# Fitting a minibinder to an acidic patch on a G protein alpha subunit

How does a small protein hold on to a surface rich in carboxylates? Water solvates these groups well, so a binder that covers them must offer charges or hydrogen bonds in return, while also fitting the nonpolar side chains between them. Our target, a guanine nucleotide-binding protein G(s) subunit alpha-like from Bilateria, poses this problem across a site made of helices and a loop.

The target sequence, possibly a single domain: MRILHVSGFTEEEKKEKIESIKKNIRDAILTISDAMSTLVPPVPLENPENQWRVDYMQDVASSLNFDYPSEFYQHTEALWKDKGVQAAYERSNEYQLIDCAKYFLDRVSIIKQPDYTPTEQVIIQMCFN

The starting minibinder, 63 residues long: PSYQERTSAGIMEIVLHLARLIRRALRDGDREAAADSLRKLIRRIRKSPAYVRAYLRRRLAAQ

This is the structural model for those sequences.
């Protein structure tokens, strides 16, 4: 792992890390949204109209050949604002969630941009998975 | 649009995305990904309420 050599990341290394960041976001939102129905007691959505976004995560974002279309980030942002999703996140001691989930979910608005380049601090956060 | 129409439109989007992923998987020769997306598509339609299935039938017939 090159994380301890943080001052020397190349543009190519930063781009490789972008793919890992996308995967972290996907895994986090999939895990949290799945937990909403599997936790006891389950956690309802604040806005029932967000149910189709949860369904999107279960069906589309979970696919083996998922390709991170722009809609993924729109759904992720909308779900992350839902207080039910936040409540499920707050109960993450009751299931398995990557440690960096909130860090990346809070930053989707930046990460989704086509010119996004991760900082060395962001790359360090990825190591705490 | 009504709650039922908005919900049906959301499920329609999911169906269209799954269809796109199936086509891409088949183009790439990725049989596992194609089968995975097809199972999810069938399951999504089968578990959907009758008003959603009616909406899907209308929209697909219009194409």
């Amino acid at each position: 792992m090159r994380i301890l050599h943080v001052s020397g990341f190349t543009e190519e290394e930063k781009k490789e890390k972008i793919e890992s960041i996308k995967k972290n976001i996907r895994d986090a939102i999939l895990t949290i949204s799945d937990a909403m129905s599997t936790l006891v007691p389950p956690v309802p959505l604040e806005n029932p109209e967000n149910q189709w976004r949860v369904d999107y995560m279960q069906d589309v974002a979970s696919s083996l050949n998922f390709d991170y279309p722009s809609e993924f980030y729109q759904h992720t942002e909308a779900l992350w604002k839902d207080k039910g999703v936040q409540a499920a996140y707050e109960r993450s001691n009751e299931y398995q969630l990557i440690d960096c989930a909130k860090y990346f979910l809070d930053r989707v608005s930046i990460i989704k941009q086509p010119d996004y380049t991760p900082t060395e601090q962001v790359i360090i956060q990825m190591c705490f998975n | 649009p009504s709650y039922q129409e908005r919900t049906s439109a959301g499920i329609m989007e999911i169906v269209l995305h799954l269809a796109r992923l199936i086509r891409r998987a088949l183009r790439d020769g990725d049989r596992e990904a194609a089968a995975d997306s097809l199972r999810k598509l069938i399951r999504r339609i089968r578990k959907s309420p009758a008003y959603v299935r009616a909406y899907l039938r209308r929209r697909l017939a219009a194409q």

The binder's first helix runs from target E49, past V60, to N65 and D67 in the loop. Its second helix faces target D55, D59 and loop residues including S62 and L64. All structures and outcomes here come from computational prediction, with no experimental check. Each design is made from the best design so far and compared with it.

## 1. K40Y

We begin with binder K40, on the second helix, which rests against target D59 and hydrogen-bonds to S62. With tyrosine here, the design ranks far worse, and the binder cannot be placed reliably. The ring may be too bulky for the space.

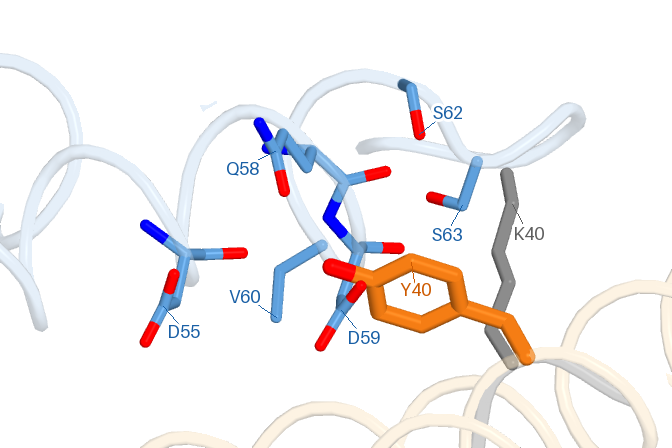
K40Y overlaid on the earlier pose, with the old side chain gray, the new one orange and target residues, including D59 and S62, blue. Only one of the repeated predictions is pictured each time, with dashes for its possible hydrogen bonds; the description keeps to bonds found in a majority of the models.

## 2. K40N

Now the same lysine, the partner of target D59 and S62, becomes asparagine. The ranking hardly moves, so we keep lysine. N40 lies against D59 and hydrogen-bonds to its backbone, suggesting that a neutral hydrogen-bond donor can stand in for the charge.

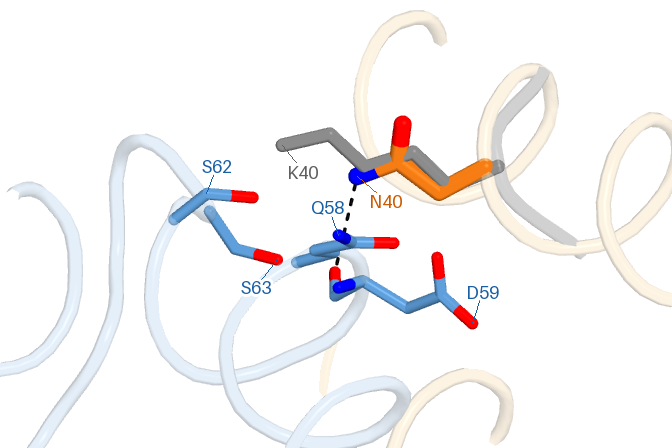
K40N beside target D59, S62 and S63.

## 3. R44K

One turn along, binder R44 forms salt bridges with target D55 and D59. Changing it to lysine preserves the charge. The design ranks far worse, with no dependable placement. Arginine's broad guanidinium group probably spans the aspartates in a way that a single amine cannot.

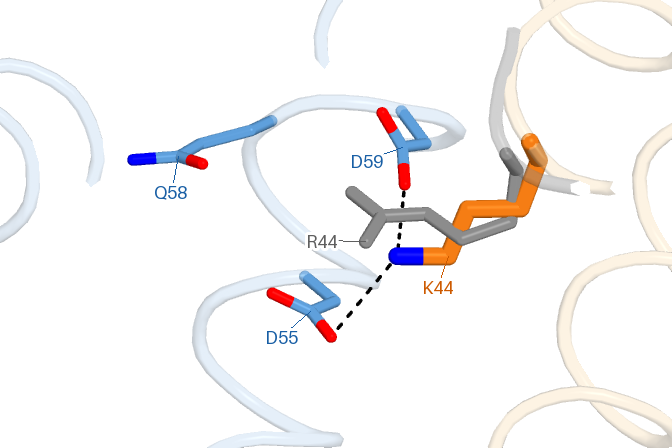
R44K beside target D55, Q58 and D59.

## 4. I22L and L26I

These changes exchange isomers at two first-helix positions, neither in steady contact with the target. The design ranks better, and both are carried forward. The new residues also stay off the interface, though binder D36 gains a hydrogen bond to the backbone of target L64. Helix packing may have shifted, but we cannot credit either change alone.

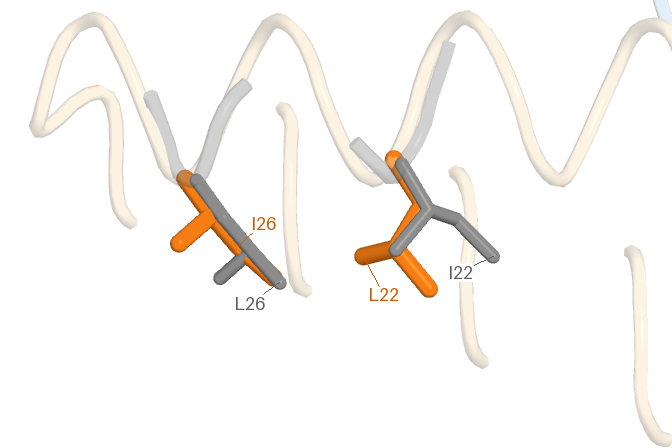
I22L and L26I, with no target residue near enough to draw.

## 5. A25L

Binder A25, on the first helix, only grazes target N65. Enlarging it to leucine gives a design that ranks far worse. Its position on the target becomes uncertain, perhaps because there is little room beside the loop.

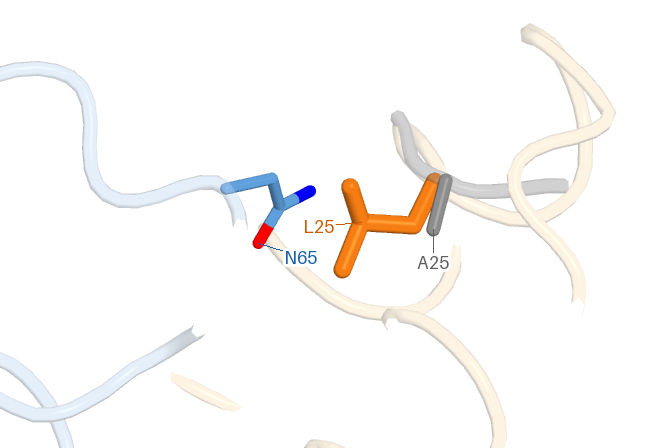
A25L overlaid on the earlier pose, near target N65.

## 6. L21E and K40Y

Binder L21, on the first helix, meets target N65 through packing and a backbone hydrogen bond. It becomes glutamate, while binder K40, beside target D59 and S62, becomes tyrosine. The pair ranks far worse and yields no reliable complex. Since K40Y does that alone, we learn little about glutamate.

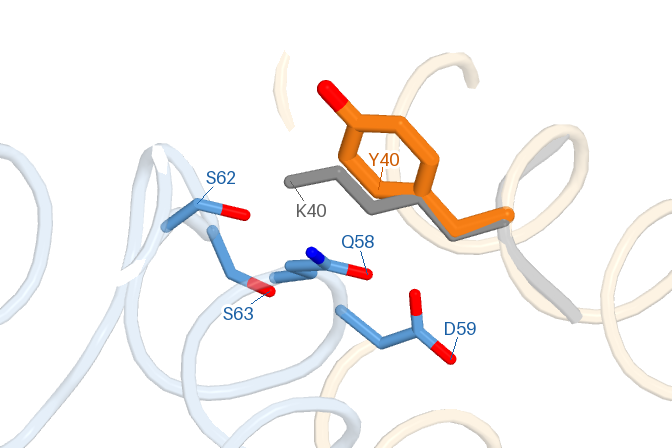
K40Y overlaid on the earlier pose, near target D59 and S62.

## 7. Y3R

Near the binder's N-terminus, Y3 brushes target E49. With arginine instead, the design ranks about the same, and tyrosine stays. R3 does form a salt bridge with E49, but at the edge of the site, competition from water may cancel the gain.

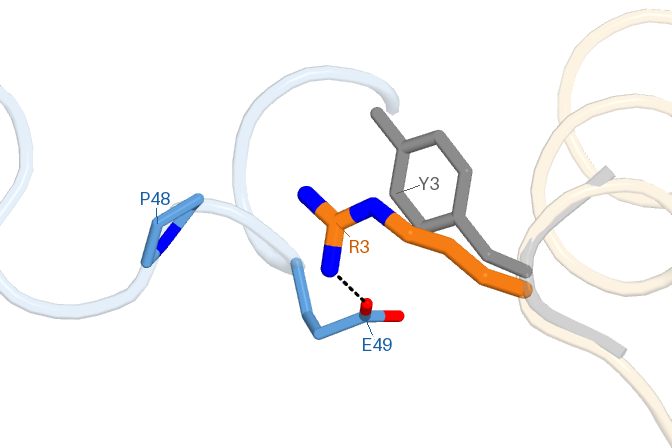
Y3R beside target P48 and E49.

## 8. L21N

Here binder L21, lying against target N65, changes alone to asparagine, similar in size but polar. This design ranks far worse. No trustworthy arrangement emerges, so we can only infer that a short amide fails to replace leucine's packing.

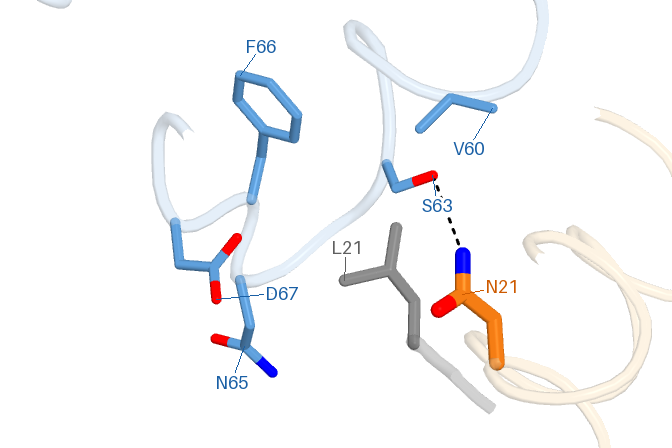
L21N among target V60, S63, N65 and F66.

## 9. R20A and R24M

Binder R20 and R24, on the first helix, both form salt bridges with target D67. They become alanine and methionine, and the result ranks far worse. A20 has no lasting contact, and M24 only skims target N65 and D67. Leaving D67 without a positive partner is the likely cost, though we cannot divide it between the changes.

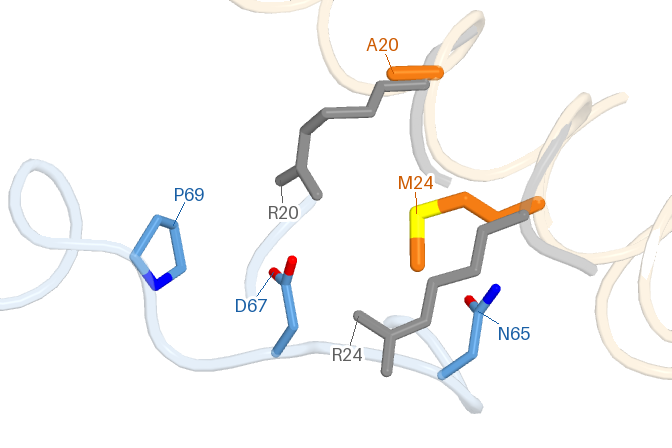
R20A and R24M near target N65, D67 and P69.

## 10. L21I and R44L

Isoleucine replaces binder L21 at target N65, and leucine replaces binder R44 at target D55 and D59. Together they rank far worse, leaving the binder's placement unresolved. Leucine cannot form salt bridges, but either change could be responsible.

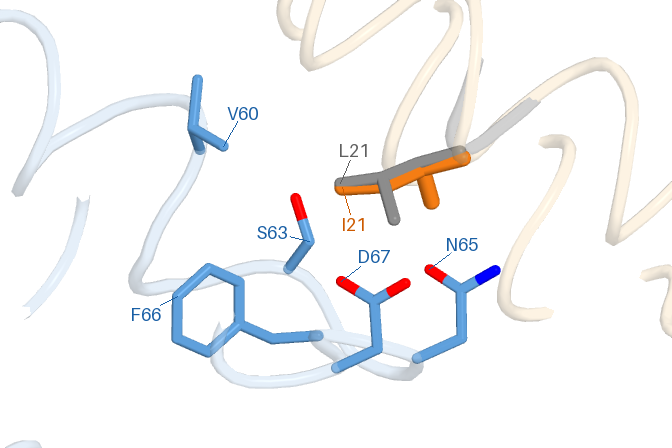
L21I overlaid on the earlier pose, near target V60, N65 and F66.

## 11. R24K

Binder R24, which leans on target D67 and pairs with its charge, becomes lysine. The design ranks better, and we carry K24 forward. The lysine makes only glancing contact with target N65 and D67, so the contacts do not explain the gain.

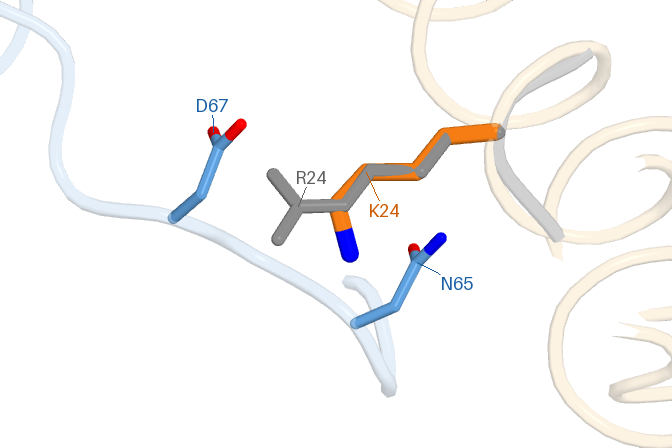
R24K beside target N65 and D67.

## 12. H17S

Binder H17, in the first helix, sits against target Y56, V60 and E71 and hydrogen-bonds to E71. Serine is much smaller. With it the design ranks better and becomes the best design so far. S17 keeps only the V60 contact, while binder Y3 settles against target E49. Removing the ring may let the helix seat more comfortably.

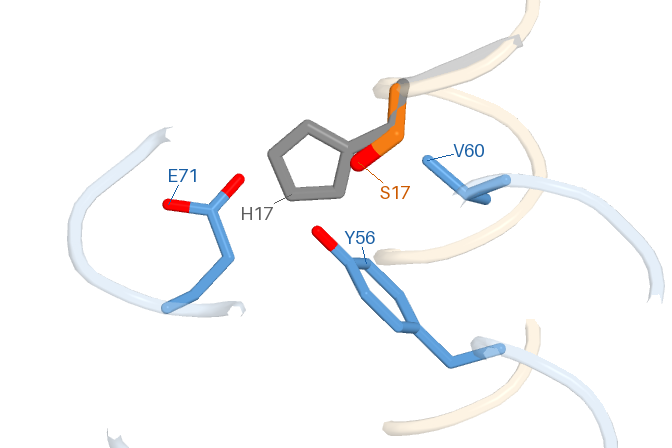
H17S beside target Y56, V60 and E71.

## 13. K24R

In the best design so far, binder K24 now forms a salt bridge with target D67 and a hydrogen bond to the N65 backbone. Restoring arginine leaves the ranking essentially level, so lysine remains. R24 makes those same interactions and also packs against D67. Lysine's earlier advantage may depend on its surroundings, which now include binder S17.

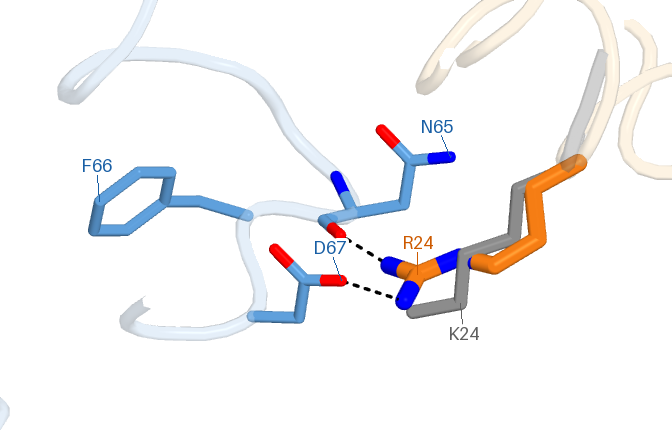
K24R beside target N65, F66 and D67.

## 14. R44H

We return to binder R44, bridging target D55 and D59, and substitute histidine. The design ranks far worse. H44 touches and hydrogen-bonds to D59, but the salt bridges disappear, and binder I14 and L18 lose their packing against D59. Shorter and mostly neutral, histidine seems unable to serve both aspartates.

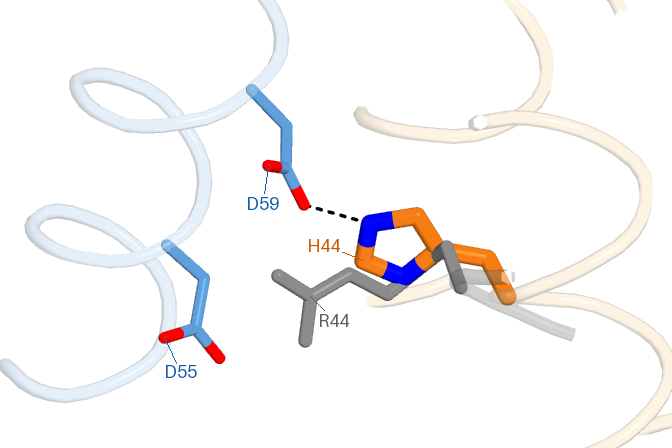
R44H beside target D55 and D59.

## 15. K40L

Binder K40, now hydrogen-bonded to target S62 and the D59 backbone, becomes leucine. This one ranks worse. L40 rests against target S63 and makes neither bond. Alongside the tyrosine and asparagine results, this suggests that the position suits a polar donor of modest bulk.

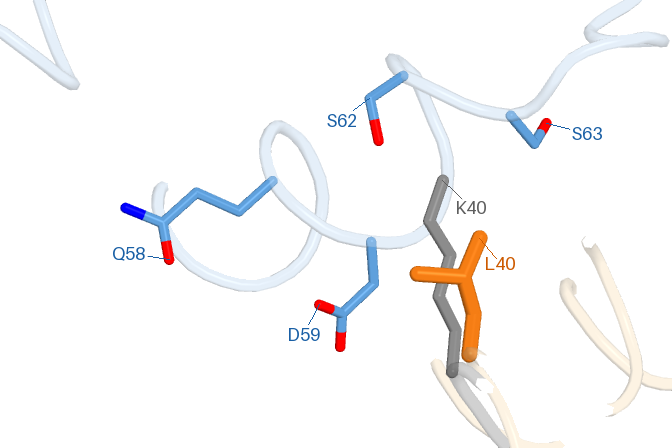
K40L beside target D59, S62 and S63.

## 16. E32A

On the second helix, binder E32 lies against target L64. Trimmed to alanine, it gives a design that ranks about the same and is not kept. A32 scarcely reaches L64, so this contact probably contributes little.

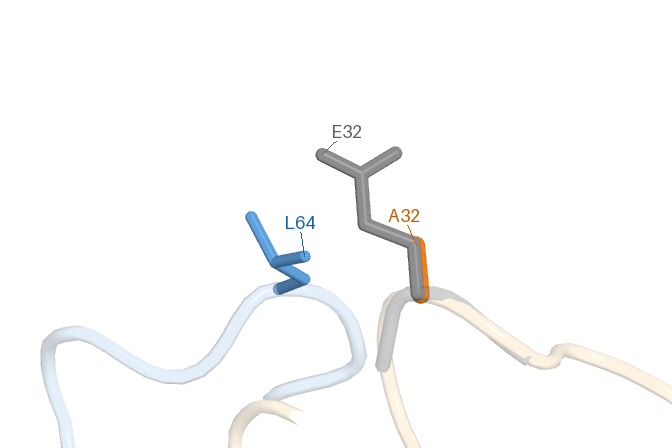
E32A beside target L64.

## 17. L21I

Binder L21, now nestled against target N65 and F66, changes to isoleucine on its own. The design ranks far worse. I21 touches target S63 instead, and the backbone hydrogen bond to N65 is gone. The isomers are similarly hydrophobic, so shape is the likely cause: isoleucine branches closer to the backbone.

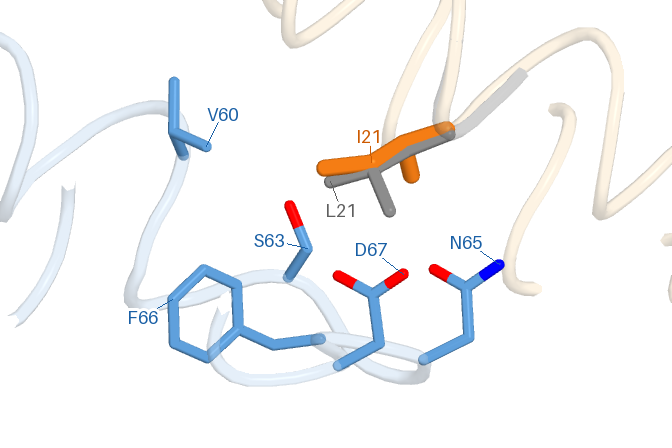
L21I among target S63, N65 and F66.

## 18. L16I

The same exchange comes to binder L16, a first-helix residue with no persistent target contact. The ranking is much as before, and leucine stays. I16 has no steady contact either, which may be why branching matters little here.

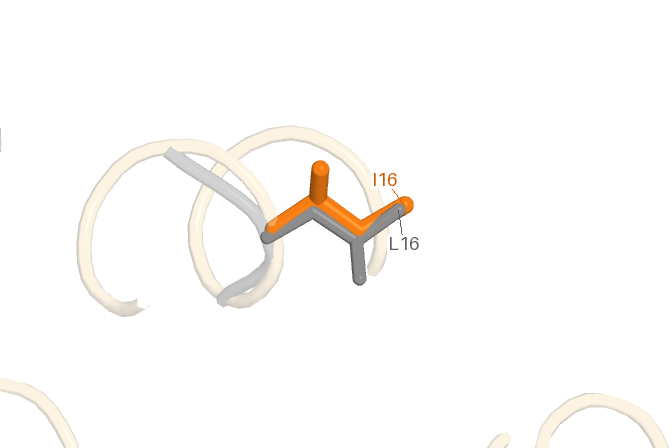
L16I, with no target residue near enough to draw.

## 19. L21Q

Glutamine takes the place of binder L21 against target N65 and F66. The design ranks worse. Q21 loses that packing but keeps the backbone hydrogen bond to N65 and adds bonds to target S63 and the V60 backbone. Meanwhile, binder R20 switches from target D67 to E71. Glutamine's reach may allow some compensation, apparently too little to replace leucine's fit.

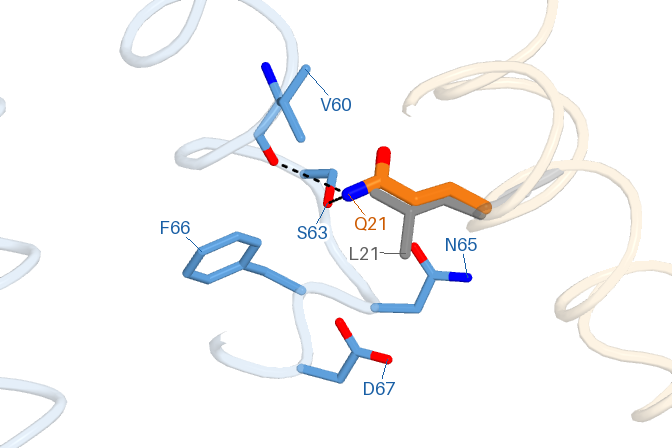
L21Q among target V60, S63, N65 and F66.

## What this target wants

The best design overall is design 12, carrying H17S, I22L, R24K and L26I. It ranks far better than the start, and its interface is predicted with confidence.

Its sequence: PSYQERTSAGIMEIVLSLARLLRKAIRDGDREAAADSLRKLIRRIRKSPAYVRAYLRRRLAAQ

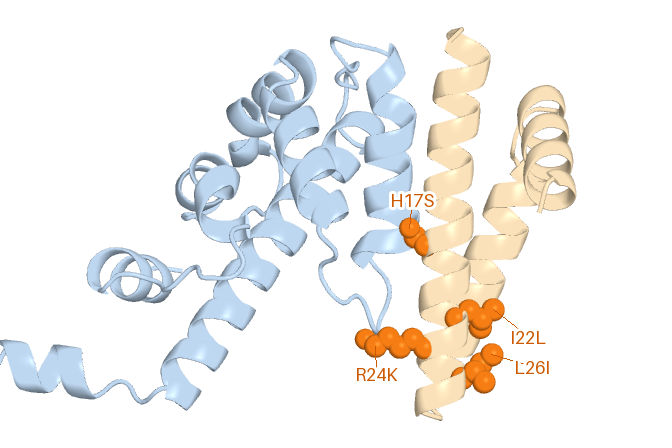
The final complex, with the target pale blue, the binder pale orange and side chains that differ from the start as orange spheres.

The predictions favor two specific binder residues: leucine at 21, fitted against target N65 and F66, and arginine at 44, spanning target D55 and D59. They also favor positive charge from binder positions 20 and 24 toward target D67, a donor such as lysine or asparagine at 40, and small residues at 17 and 25. Binder L22 and I26 help as a pair, presumably indirectly. Binder I14 and L18 cover target D59 and V60 in the model, though no change tests them, while positions 3 and 32 tolerate the changes tried.

For predicted binding, avoid leucine or tyrosine at binder position 40, extra bulk at 25, and neutralizing 20 and 24 together. Above all, be wary of seemingly conservative changes at 21 and 44, where the predictions favor the particular shapes of leucine and arginine over other residues with similar hydrophobicity or charge.